The starting design was a helical minibinder of 92 residues, modelled with its first and fourth helices lying against an N-acetyltransferase domain-containing protein.

Target sequence: MPSLTFRAPTPADTDRCFEIENTAYEGDEAATHAKIATRIAQYPQGFLLLEEDGIIVGFINSGCAHQVIMADEAFKELVGHDPDAPNVVIMSVVVDPAHQGKGYSTRLMEAFVEQARGLGKRTIHLMCKERHVALYRKLGYQYVRPSPSDHGGMAWHEMVMAL

Starting binder sequence: SGEAIEALLAIQRQIYDAMKNDGSARDYDEIMDMVREFGAAQGGLFGPEVDELLSYVNQMKNSKSDDEKAALFVEASAVIQELKRLVREAAQ

Predicted structure:
């Protein structure tokens, strides 16, 4: 059976994380290599990797905010990020397409939530496509609102978990 | 220390906005004034880090390359993250 490990990234993980991000997302939805590198360099504690047999197969990355404004694109470069702020903002939840269908996104989210609780965070916020709203509700998120911005021609939906 | 953290967040936002909006030399000079005001408010305690941040902002001011400005912004942001840590450490 495969060995699964969770860990924080180092800069050496940037290329692999970008490969997964770019493969899993379509068009302009994927974070750039530079954004991934910034998130790893400046807040590795909020960036959680899942490894299967020593191979990175997925991740969640995040920042922390005093005031959550999901439409603020600058936050994707950690502008406004403060590691002591109480509100976690997830920027990517992604599993390599070659390893999807194994429940890894659920495993990642469960580990990430446990980590956020251990740090004393108050909330976790994310944006998702409509097809994933039911999944996140099942994981303990509540629906907030549709996004005021539209990426890829489809609406995004804001969800929040109270910790 | 909450006022110091707010000042650092404001400085980072101003650098970002200047970079994204093709800010003038005056815009960067105003940001450097904000950095100097932050440093003075801390009683000179973080002189080396303040000098480093000023250097990155000044290099952004003088750069004609968007790629170079983006790389310098990453460095400036890293100094700002370190300053947040130092401010909190000093406040304990």
């Amino acid at each position: 059976m495969p060995s699964l490990t969770f860990r924080a990234p180092t800069p050496a993980d940037t290329d692999r994380c970008f490969e997964i991000e770019n493969t899993a997302y379509e068009g302009d939805e994927a974070a750039t290599h530079a954004k991934i590198a910034t998130r790893i360099a400046q807040y590795p504690q909020g960036f959680l990797l899942l490894e299967e047999d020593g191979i990175i197969v997925g991740f969640i990355n995040s920042g922390c905010a005093h005031q959550v404004i999901m439409a603020d694109e600058a936050f994707k470069e950690l502008v406004g990020h403060d590691p002591d702020a109480p509100n976690v903002v997830i920027m990517s939840v992604v599993v390599d397409p070659a390893h999807q269908g194994k429940g890894y996104s659920t495993r990642l989210m469960e580990a990430f939530v446990e980590q956020a609780r251990g740090l004393g965070k108050r909330t976790i916020h994310l944006m998702c496509k409509e097809r994933h709203v039911a999944l996140y509700r099942k994981l303990g998120y509540q629906y907030v609102r549709p996004s005021p911005s539209d990426h890829g021609g489809m609406a995004w939906h804001e969800m929040v978990m109270a910790l | 220390s909450g006022e110091a953290i707010e000042a650092l967040l404001a400085i980072q936002r101003q650098i970002y906005d200047a970079m994204k909006n093709d800010g003038s030399a005056r815009d960067y000079d105003e940001i450097m004034d904000m950095v100097r005001e932050f440093g003075a408010a801390q009683g000179g305690l973080f002189g080396p880090e303040v000098d480093e941040l000023l250097s990155y902002v000044n290099q952004m001011k003088n750069s004609k390359s968007d790629d170079e400005k983006a790389a310098l912004f990453v460095e400036a942001s890293a100094v700002i993250q370190e300053l947040k840590r130092l401010v909190r450490e000093a406040a304990q």

All structures and outcomes here were computed rather than measured, with each effect judged by comparing predicted interfaces.

On the binder's first helix, Leu9 rested against target Gly80, and Gln12 hydrogen-bonded to that glycine's backbone. Binder Gln12, Arg13 and Tyr16 gathered around target Val79, with the tyrosine also covering target Ala74. Binder Arg13 and Lys20 formed salt bridges to target Asp72 and Glu77, respectively. On the fourth helix, Phe73 met target Val79, the Val74 backbone hydrogen-bonded to target Gln42, Lys84 bonded to the backbone of target His81, and Arg88 paired with target Asp82 and Asp84.

Given glycine in place of Arg13 and histidine in place of Phe73, the first mutant of the binder was expected to fall far short of the starting design in binding. It could not be placed reliably on the target. Both original side chains had touched target Val79, and glycine could not replace the salt bridge to target Asp72, so either mutation could have been responsible.

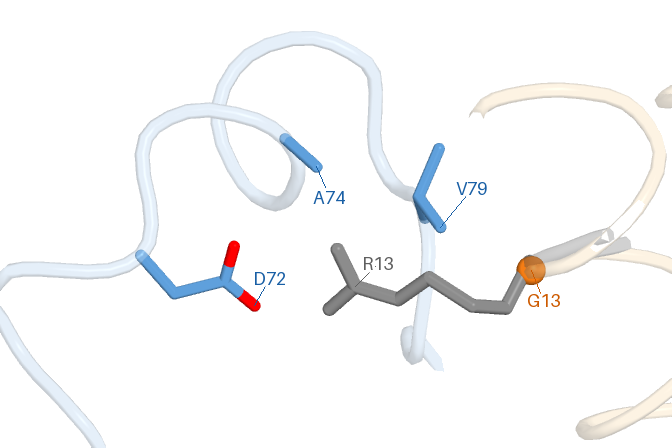
Glycine (orange) in place of binder Arg13 (gray), overlaid on the earlier pose, with target Asp72, Ala74 and Val79 in blue. In every panel, a dashed line is a polar contact in that particular model; the text counts only contacts that most of the models share.

The mutant with valine in place of Tyr16 and serine in place of Arg88 was predicted to be a far weaker binder than the start. No dependable binding position emerged. Shortening both side chains plausibly uncovered target Ala74 and removed the charge pairing with target Asp82 and Asp84.

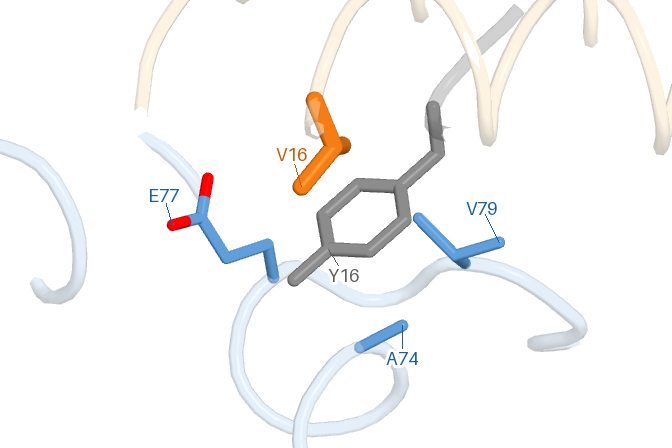
Valine in place of binder Tyr16, with target Ala74, Glu77 and Val79.

Where lysine stood in place of Arg88, the starting design's predicted affinity was essentially preserved. Lysine, also long and positive, kept the salt bridges to target Asp82 and Asp84, suggesting that arginine's forked tip was dispensable. The mutation was not kept.

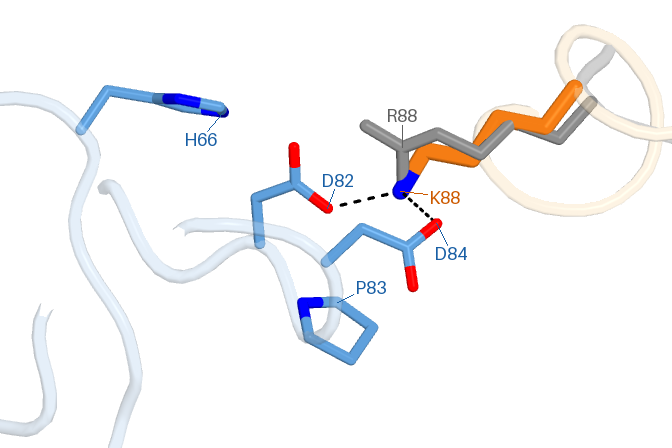
Lysine in place of binder Arg88, with target His66, Asp82, Pro83 and Asp84.

In the predictions, valine in place of Tyr16 with asparagine in place of Lys84 appeared to compromise binding relative to the start. Valine touched target Val79 and Glu77 but missed Ala74, while the shorter asparagine lost the backbone bond to target His81. Binder Arg13 and Phe73 also came away from target Val79, and binder Leu9 shifted onto it. Neither mutation could be blamed alone.

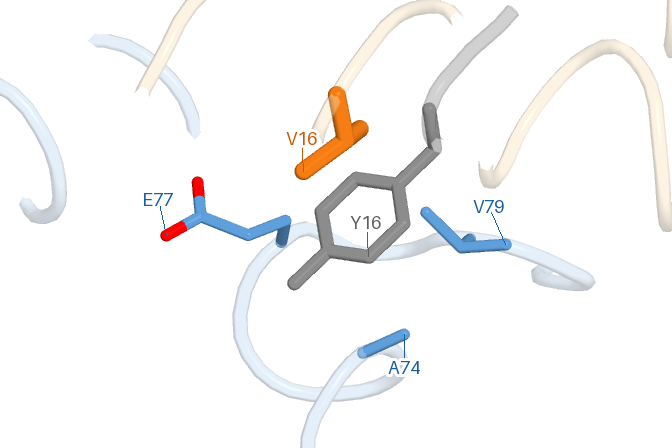
Valine in place of binder Tyr16, beside target Ala74, Glu77 and Val79.

Predicted affinity for the mutant with glutamate in place of Arg13 went down sharply from the start. The binder no longer had a trustworthy pose. This single mutation put a negative charge where a positive one had paired with target Asp72, probably turning attraction into repulsion.

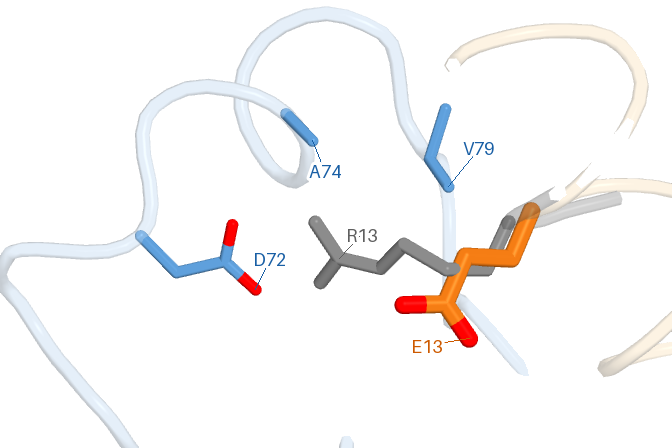
Glutamate in place of binder Arg13, with target Asp72, Ala74 and Val79.

Following the introduction of serine in place of Ala7 and arginine in place of Leu9, modelled binding was greatly reduced from the start. The binder's placement became uncertain. Ala7 had made no lasting contact, whereas Leu9 had lain against target Gly80, where a long, charged side chain may have fitted poorly.

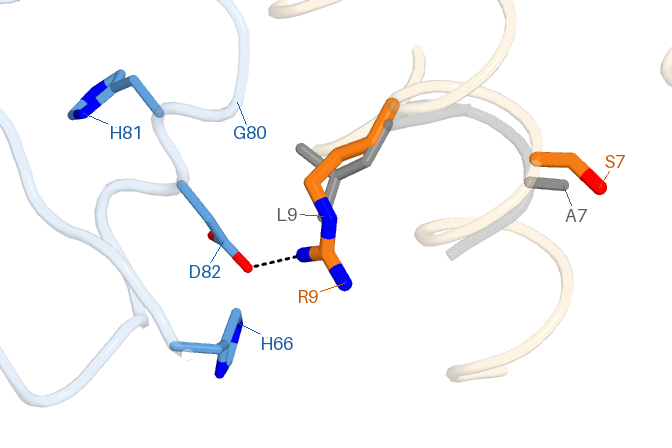
Arginine in place of binder Leu9 and serine in place of Ala7, with target His66, Gly80, His81 and Asp82.

Given arginine in place of Leu9 and asparagine in place of Gln81, the next mutant was expected to bind far less well than the start. Again no convincing complex formed. Binder Gln81 had only grazed the target, so the shared Arg9 was the likelier cause, although it was never tested alone.

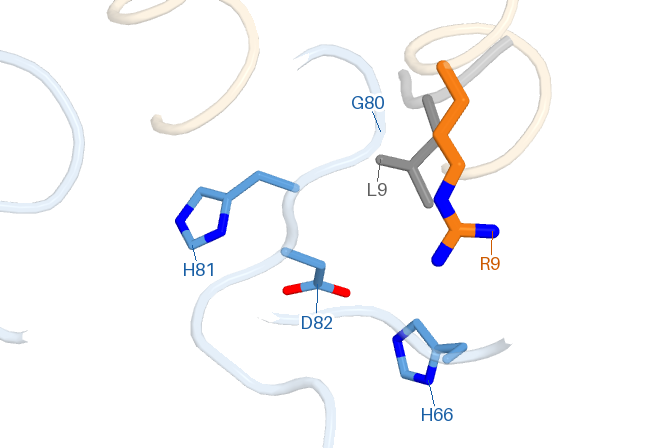
Arginine in place of binder Leu9, with target His66, Gly80, His81 and Asp82.

The mutant with leucine in place of Val74 and histidine in place of Arg88 was predicted to be a stronger binder than the start. Leucine kept the backbone bond to target Gln42 and reached target Thr38. Histidine stayed against target Asp84 and replaced the salt bridges to Asp82 and Asp84 with hydrogen bonds. Binder Gln81 gained hydrogen bonds to target Gln42 and the Leu78 backbone, while binder Gln12 lost its bond to target Gly80 and binder Phe73 eased off target Val79. With both mutations, this became the best design so far.

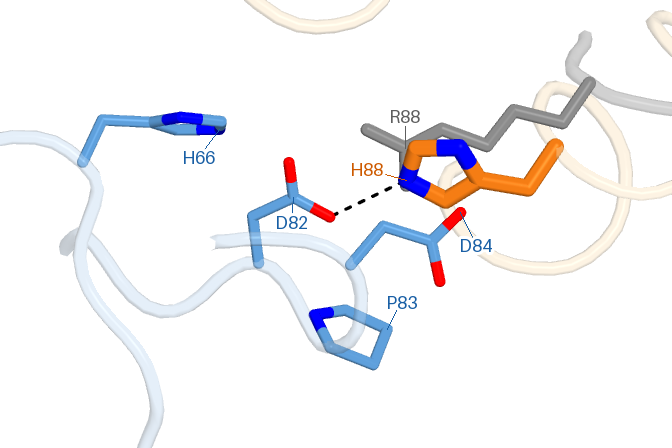
Histidine in place of binder Arg88, with target His66, Asp82, Pro83 and Asp84.

Where asparagine stood in place of both Arg13 and Tyr16, computed affinity dropped far below that of the best design so far. No reliable pose was found. Small, neutral asparagines presumably could neither pair with the charge of target Asp72 nor cover target Ala74 and Val79.

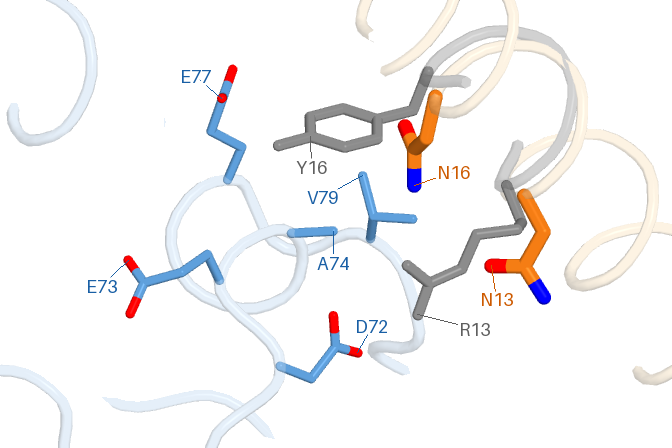
Asparagine in place of binder Arg13 and Tyr16, overlaid on the earlier pose, with target Asp72, Ala74, Glu77 and Val79.

As modelled, tyrosine in place of Phe73 with asparagine in place of His88 appeared to weaken the binding of the best design so far. Either ring at position 73 only brushed the target, and asparagine retained the hydrogen bonds to target Asp82 and Asp84. The cost may have lain elsewhere: binder Gln81 lost its bonds to target Gln42 and Leu78, although binder Tyr16 and Ser77 gained bonds to target Glu77 and Gln42, respectively.

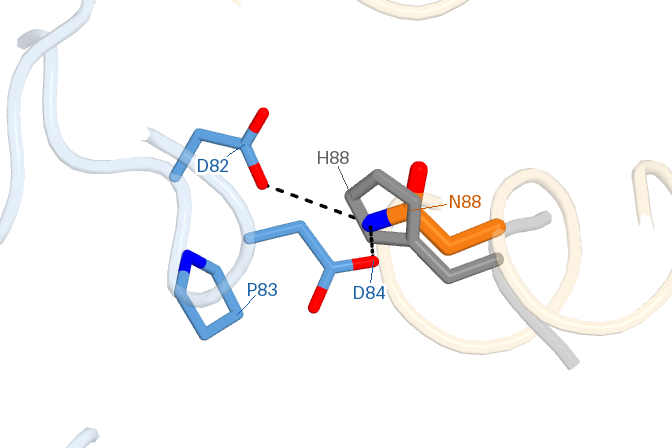
Asparagine in place of binder His88, with target Asp82, Pro83 and Asp84.

Predicted affinity for the mutant with alanine in place of Arg26 and arginine in place of His88 went down against the best design so far. Position 26, on the second helix, had no steady target partner before or after. Arg88 restored the salt bridges, and binder Gln12 and Tyr16 gained hydrogen bonds, yet binder Gln81 again let go of target Gln42 and Leu78. Charge pairing alone seemed a poor guide to this site.

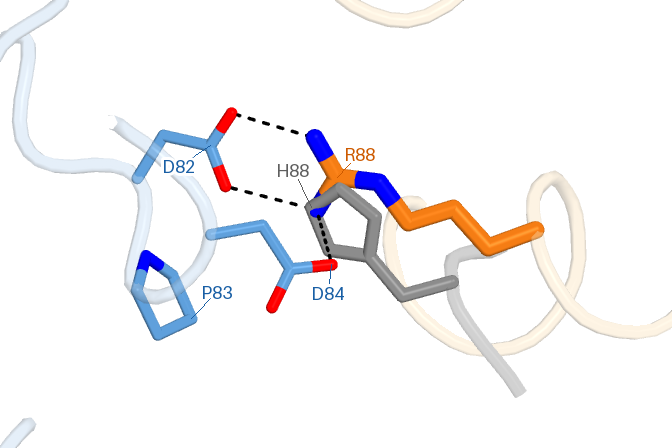
Arginine in place of binder His88, with target Asp82, Pro83 and Asp84.

Following a return to valine in place of Leu74, predicted binding was enhanced over the best design so far. Valine gave up target Thr38 but kept the backbone bond to Gln42. Binder Phe73 regained target Val79 and binder Ala78 met target Gln42, suggesting that the smaller side chain let the helix settle better. This mutant was carried forward. It differed from the start only by His88, which isolated histidine as beneficial.

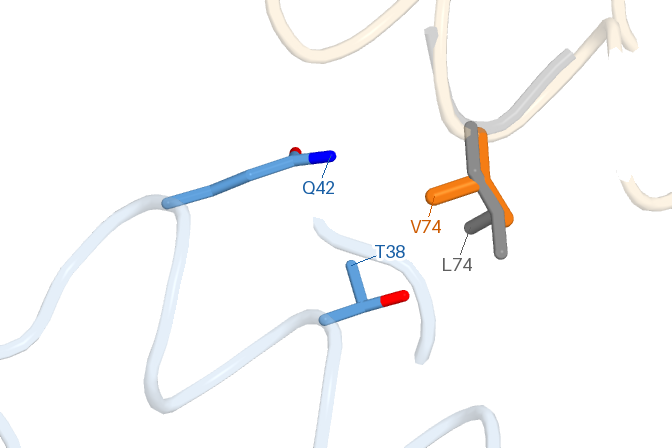
Valine in place of binder Leu74, with target Thr38 and Gln42.

Given glutamate in place of Asp29 and arginine in place of Pro48, the mutant was expected to surpass the best design so far in binding. These positions, on the second and third helices, made no stable target contact in either form, and binder Ala78 drew away from target Gln42, so the contacts did not explain the gain. Both new residues generally favor helices more than those they replaced and may have steadied the fold. Both were kept.

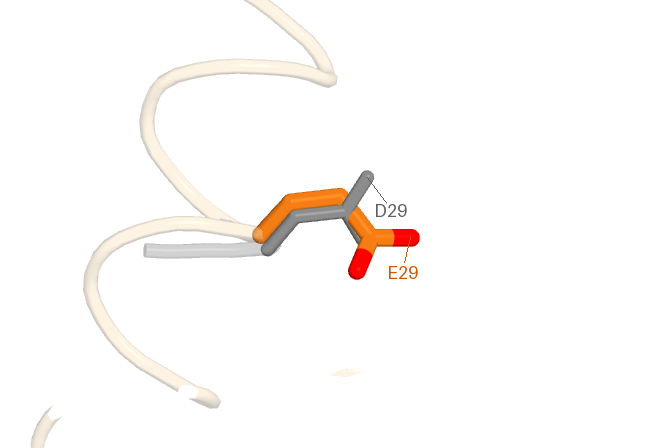
Glutamate in place of binder Asp29, with no target residue near enough to show.

The mutant with aspartate in place of Lys64 and arginine in place of His88 was predicted to be a weaker binder than the best design so far. Position 64, in a loop, engaged no target residue consistently with either side chain. Arg88 recovered its salt bridges and binder Gln12 its bond to target Gly80, but the bond from binder Gln81 to target Gln42 disappeared, as it had whenever His88 was replaced.

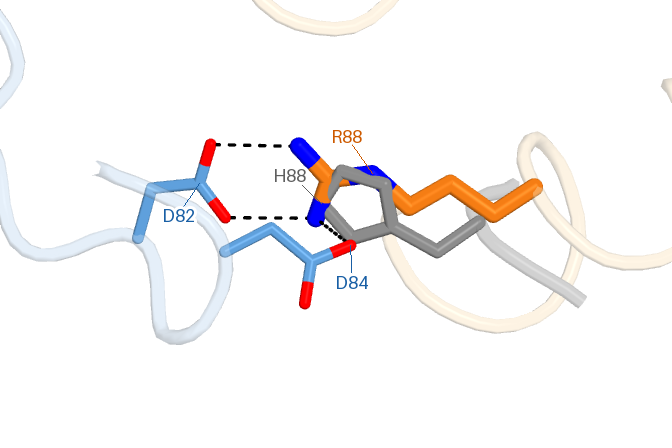
Arginine in place of binder His88, with target Asp82 and Asp84.

Where arginine stood in place of Glu6 and alanine in place of Glu82, predicted affinity stayed about level with the best design so far. Although these positions belonged to the first and fourth helices, neither held a target contact before or after, which probably explained the tolerance. The mutations were not kept.

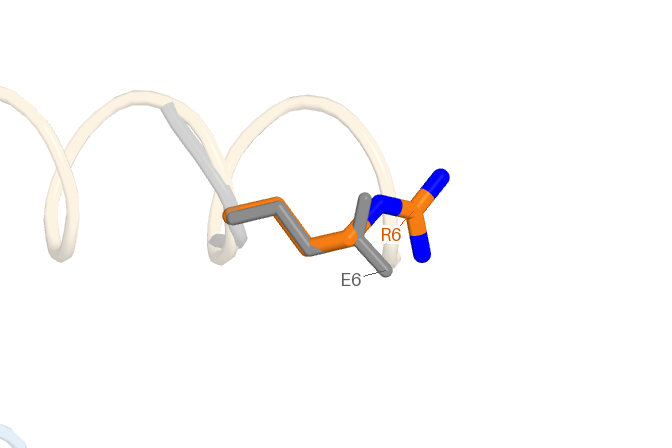
Arginine in place of binder Glu6, with no target residue near enough to show.

The best design overall carried glutamate in place of Asp29, arginine in place of Pro48 and histidine in place of Arg88. It was predicted to bind far better than the start, through a confidently modelled interface.

Final binder sequence: SGEAIEALLAIQRQIYDAMKNDGSARDYEEIMDMVREFGAAQGGLFGREVDELLSYVNQMKNSKSDDEKAALFVEASAVIQELKRLVHEAAQ

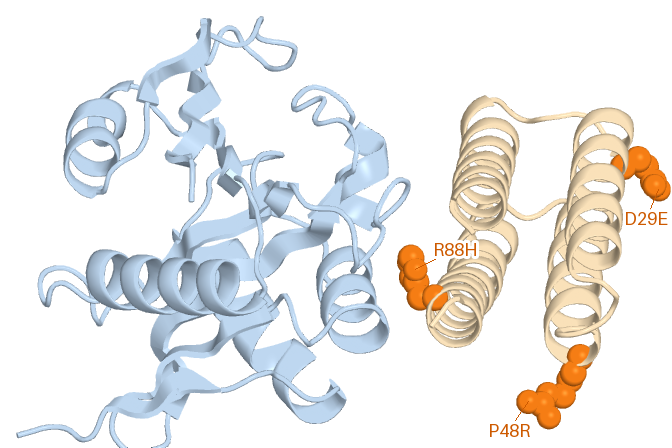
The final complex, with the target pale blue, the binder pale orange and the side chains that differ from the start as orange spheres.

For this target, the predictions favored a binder that covered the loop at target Val79 and Gly80 and met the nearby acids with suitable partners. On the binder's first helix, that meant a nonpolar leucine at 9, glutamine at 12, an aromatic tyrosine at 16, and positive side chains at 13 and 20 for target Asp72 and Glu77. The evidence was clearest for Arg13, while positions 12 and 20 were never varied.

On the fourth helix, they favored phenylalanine at 73, compact valine over leucine at 74, Gln81 bonding to target Gln42, Lys84 reaching the target His81 backbone, and histidine at 88 hydrogen-bonding to target Asp82 and Asp84. Away from the interface, binder Glu29 and Arg48 were favored as a pair. The predictions argued against a negative charge at binder position 13 and, less certainly because the mutations came in pairs, against arginine at 9, small side chains at 13, 16 or 84, and giving up His88.